# Designing a nanobody against a Chryseobacterium DUF4468 protein

This site on a DUF4468 domain-containing protein from Chryseobacterium poses a mixed chemical problem. Its strands and loops display hydrophobic side chains among acids and bases, so a binder must cover greasy surface while accommodating both kinds of charge. All structures and binding effects here are computed, and none has been measured.

Target: MKKLLFILIFIPLFSYAQTECEYVGNDRDNSEYYVKDYKKRNHTDYIETWLKIVRTDKIVKTKKGTIKKSGIVSLEKYKFKCEEKTMALESYADYRNGILIKSGNGFGIENDIVPDSIGESLLDYLCSKF

Starting nanobody: EVQLLESGGGEVQPGGSLRLSCAASGFTLSDAYMSWYRQAPGKQREWVSYISPGGRTKYAESVKGRFTISRDNAKNTLYLQMSSLRAEDTAVYYCAKYYPTLTPRPGDEDFVVWGQGTLVTVKP

Numbering is sequential along each chain, with no antibody scheme. Mutations belong to the binder, and target residues are labelled as such. Each trial mutates the reference, the best design so far, and is compared with it.

## Trial 1: R105->W

In the binding loop CDR3, R105 forms salt bridges with target E76 and D94 and touches target L89 and Y92, near the like-charged target R55. How does tryptophan compare?

Result: A large predicted loss. The variant cannot be placed reliably, but losing both salt bridges is a likely cause.

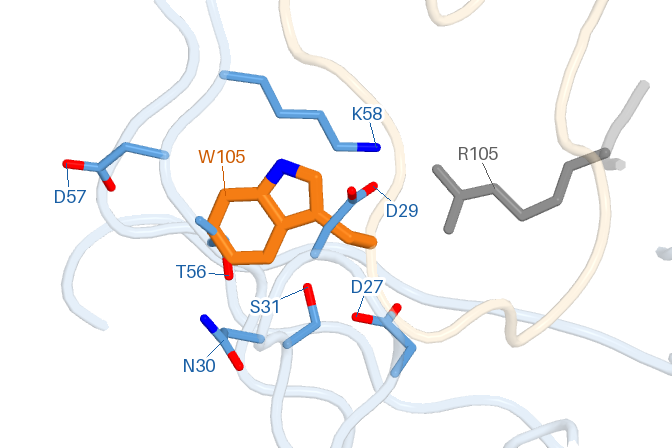
R105->W overlaid on the reference pose near target D27, D29 and K58, with the old side chain gray, the new orange and target residues blue. Only one of the repeated predictions is pictured each time, with dashes for its possible hydrogen bonds; the discussion ignores those that don't recur across predictions.

## Trial 2: L102->W

L102 in CDR3 nestles against target Y33, Y78, M87 and L122. What does a larger hydrophobic residue do?

Result: The variant ranks lower. Its pose is uncertain; tryptophan may be too bulky for this pocket.

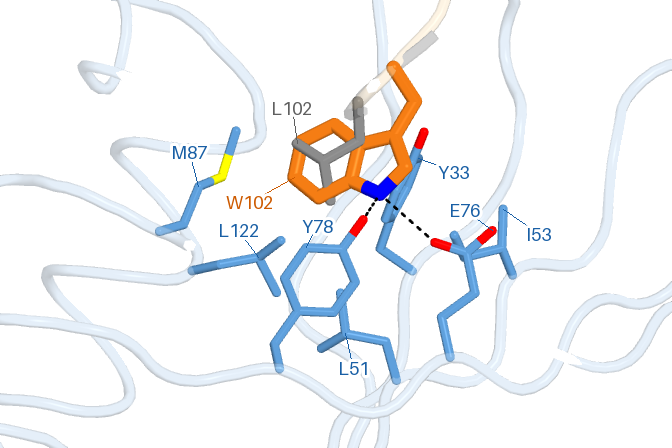
L102->W among target Y33, Y78, M87 and L122.

## Trial 3: K58->I and P100->N

Binder K58 in CDR2 hydrogen-bonds to the target F107 backbone, while P100 in CDR3 grazes target D29. What follows from isoleucine and asparagine?

Result: The ranking is about unchanged. I58 touches target I109, which binder Y50 no longer does, and N100 hydrogen-bonds to target R55. These exchanges may cancel.

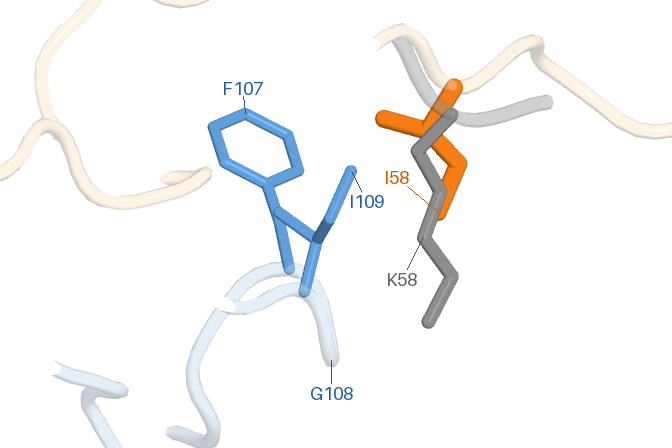
K58->I beside target F107, G108 and I109.

## Trial 4: Y50->F and L102->P

Y50 in CDR2 touches target I109 and hydrogen-bonds to target N111; L102 occupies the hydrophobic pocket. How do phenylalanine and proline fare?

Result: The predicted effect is roughly neutral. F50 loses the hydrogen bond but contacts target F107 and I109. P102 keeps target Y33, Y78 and M87, losing L122. Enough packing probably survives.

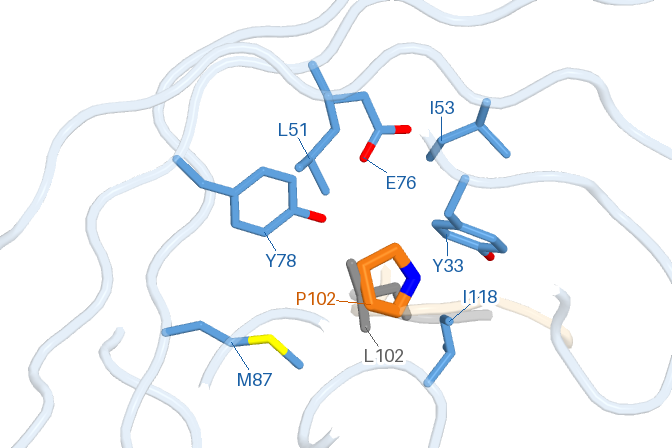
L102->P among target Y33, Y78 and M87.

## Trial 5: G54->K and D108->P

G54 in CDR2 brushes target D112, and D108 in CDR3 pairs with target K102. What if they become lysine and proline?

Result: The pair is computed to be unfavorable, with no dependable pose. The missing acid or altered loop shapes could be responsible, and neither mutation is isolated.

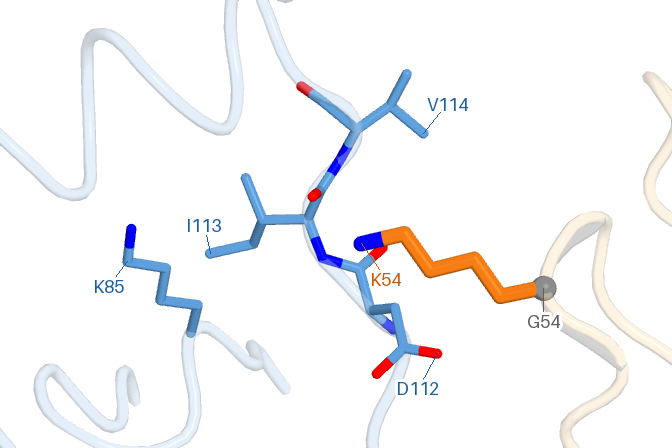
G54->K overlaid on the reference pose near target K85, D112 and V114.

## Trial 6: R56->S

R56 in CDR2 lies against target E110, hydrogen-bonds to its backbone and forms a salt bridge with target D112. Does shortening it matter?

Result: The variant scores about level with the reference. S56 only skims target I109 and E110, so the contacts do not explain this tolerance.

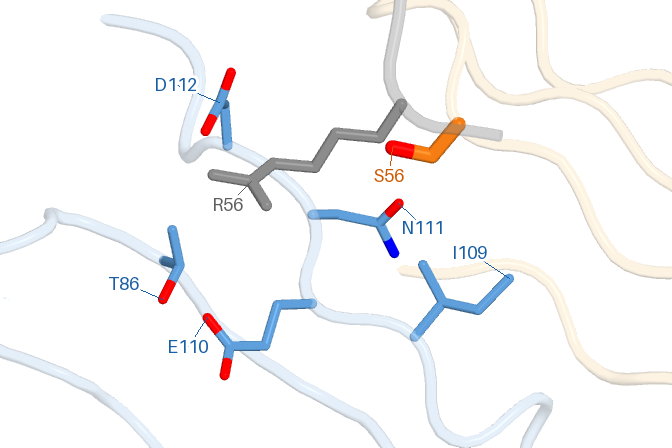
R56->S near target I109, E110 and D112.

## Trial 7: K58->Q and D110->Y

Binder K58 donates a hydrogen bond to the target F107 backbone, and D110 in CDR3 pairs with target K69. What happens without these two binder charges?

Result: Little predicted change. Q58 keeps the backbone bond and Y110 rests against target K69, perhaps enough to cushion the loss of the salt bridge and of binder T103's hydrogen bond to target Y78.

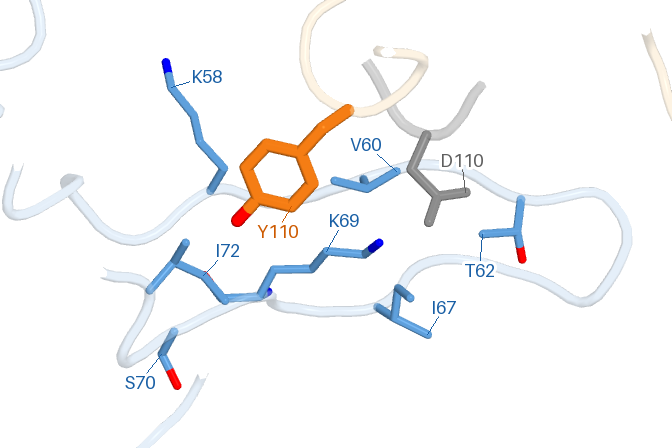
D110->Y near target V60, I67 and K69.

## Trial 8: F111->D

F111 in CDR3 leans on target K69. How does an acid compare with the ring?

Result: A predicted gain, and this variant becomes the reference. D111 forms a salt bridge with target K58, and binder T101 gains a hydrogen bond to target Y33. Negative charge plausibly suits the neighboring lysines.

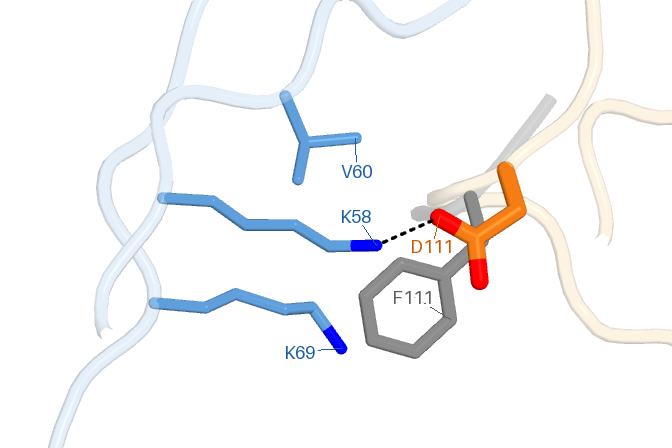
F111->D beside target K58, V60 and K69.

## Trial 9: T101->S and T103->L

In CDR3, T101 hydrogen-bonds to target Y33 and R55. T103 hydrogen-bonds to target Y78 and touches both it and target L89. What do serine and leucine change?

Result: The pair ranks higher, and both are carried forward. S101 keeps its bonds, while L103 trades its hydrogen bond for contact across target Y78, M87, A88, L89 and N111. Broader packing may explain the gain, though neither mutation is tested alone.

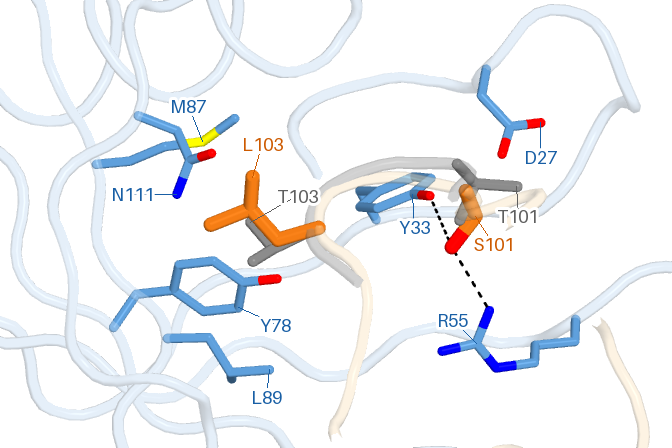
T103->L and T101->S among target Y33, R55, Y78, M87 and L89.

## Trial 10: S35->W and R105->M

S35 in CDR1 just reaches target F107, and R105 pairs with target E76 and D94. What is the effect of two hydrophobic replacements?

Result: The variant scores far below the reference and has no trustworthy pose. Methionine cannot form the salt bridges, and W35 may add crowding.

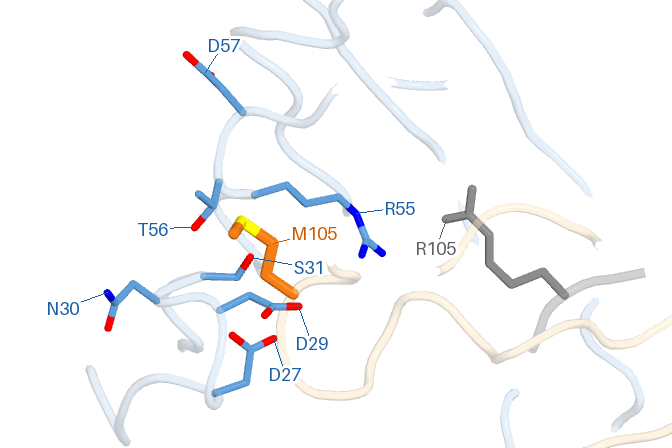
R105->M overlaid on the reference pose near target D27, D29 and R55.

## Trial 11: D108->K

D108 makes a salt bridge with target K102. What does reversing its charge do?

Result: The predicted effect is strongly negative. K108 contacts target Y92 and K102, probably replacing attraction with repulsion between lysines.

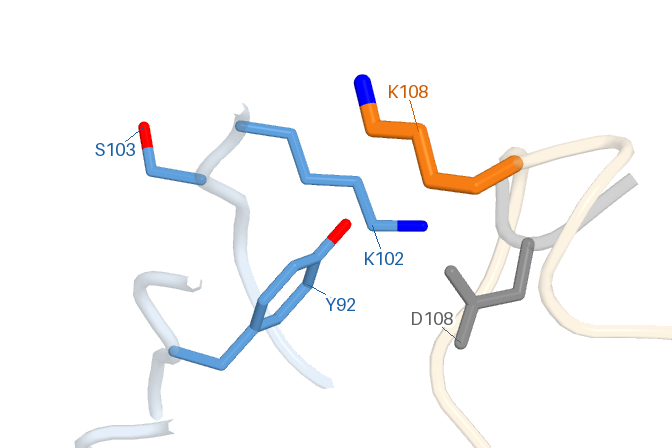
D108->K beside target Y92, K102 and S103.

## Trial 12: K58->R and L103->F

Binder K58 touches target F107 and bonds to its backbone; L103 covers the patch around target M87. How do larger side chains fare?

Result: A predicted loss. R58 keeps the bond and shifts its packing to target G108 and I109. F103 retains only target M87 and N111, and binder P104 loses target F107, although binder Y50 and R56 gain contacts. The ring may fit poorly, but either mutation could contribute.

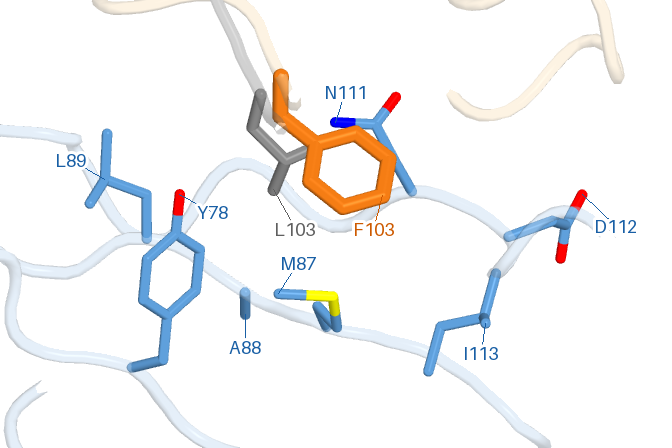
L103->F among target Y78, M87, L89 and N111.

## Trial 13: G107->D

G107 in CDR3 makes only glancing contact with target K102. What does adding an acid do?

Result: A large predicted gain, and D107 joins the reference. It lies against target Y92 and K102, hydrogen-bonding to the tyrosine and engaging the lysine through a salt bridge and its own backbone. This network apparently outweighs lost contacts between binder D108, R56 and R105 and target K102, the E110 backbone and L89, respectively.

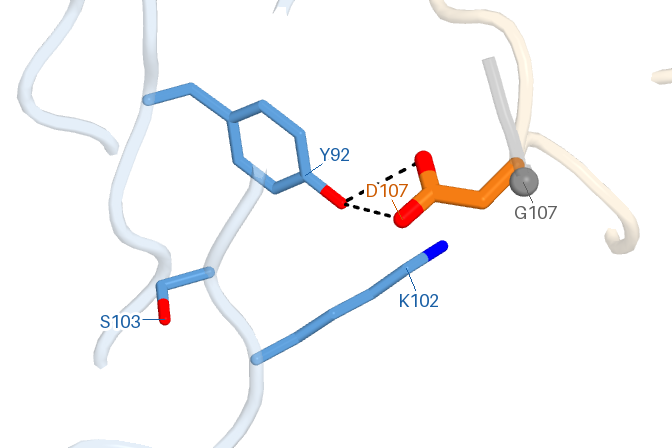
G107->D beside target Y92, K102 and S103.

## Trial 14: L103->Q

L103 contacts target Y78, M87, A88, L89 and N111. How does a polar amide compare?

Result: The mutation is computed to be unfavorable. Q103 gains a hydrogen bond to target N111 but loses target A88, while binder R56 adds contacts with target I109 and E110. Burying the amide probably costs more than these repay.

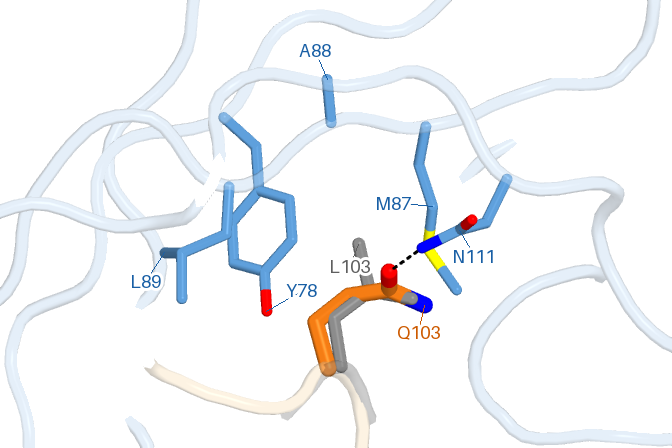
L103->Q among target Y78, M87, A88, L89 and N111.

## Trial 15: Y50->N and L103->E

Y50 touches target F107 and I109 and hydrogen-bonds to target N111, which also borders L103's hydrophobic patch. What follows from asparagine and glutamate?

Result: The variant ranks far lower, and its placement is unresolved. Burying a charge, losing aromatic packing or both could be responsible.

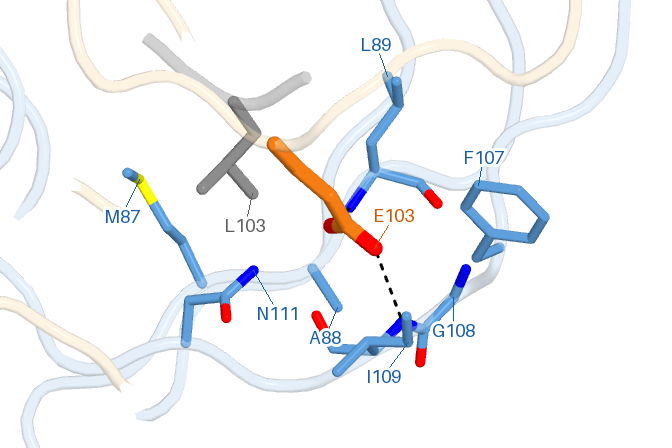
L103->E near target M87, L89, F107 and N111.

## The resulting design: T101->S, T103->L, G107->D and F111->D

The best design is the one from trial 13. It scores far above the start, and its interface is predicted with confidence.

Final sequence: EVQLLESGGGEVQPGGSLRLSCAASGFTLSDAYMSWYRQAPGKQREWVSYISPGGRTKYAESVKGRFTISRDNAKNTLYLQMSSLRAEDTAVYYCAKYYPSLLPRPDDEDDVVWGQGTLVTVKP

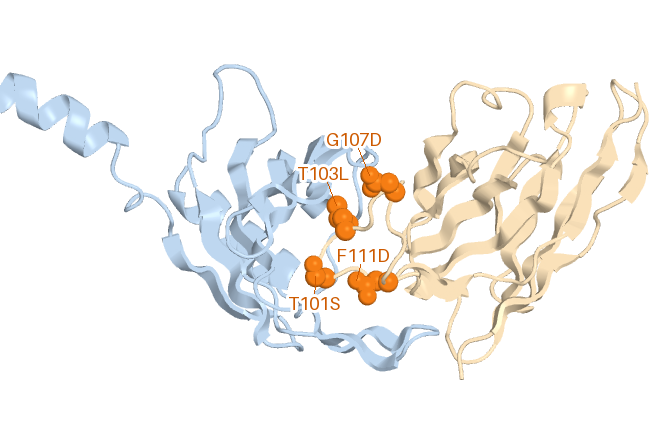
The final complex, with the target pale blue, the binder pale orange and mutated side chains as orange spheres.

## What this target wants

The predictions favor a CDR3 with a hydrophobic center and matched charges around it. Leucines at binder 102 and 103 cover the surface around target Y78 and M87. Binder R105 pairs with target E76 and D94, and acids at binder 107 and 111 meet target K102 and K58. Binder W47, Y50 and Y98 supply aromatic packing against target F107, while positions 56, 58 and 110 appear more tolerant.

The predictions disfavor hydrophobic replacements for binder R105, tryptophan at 102, positive charge at 108 and glutamine at 103. Phenylalanine and glutamate at 103 also look unpromising, though that evidence comes only from paired mutations.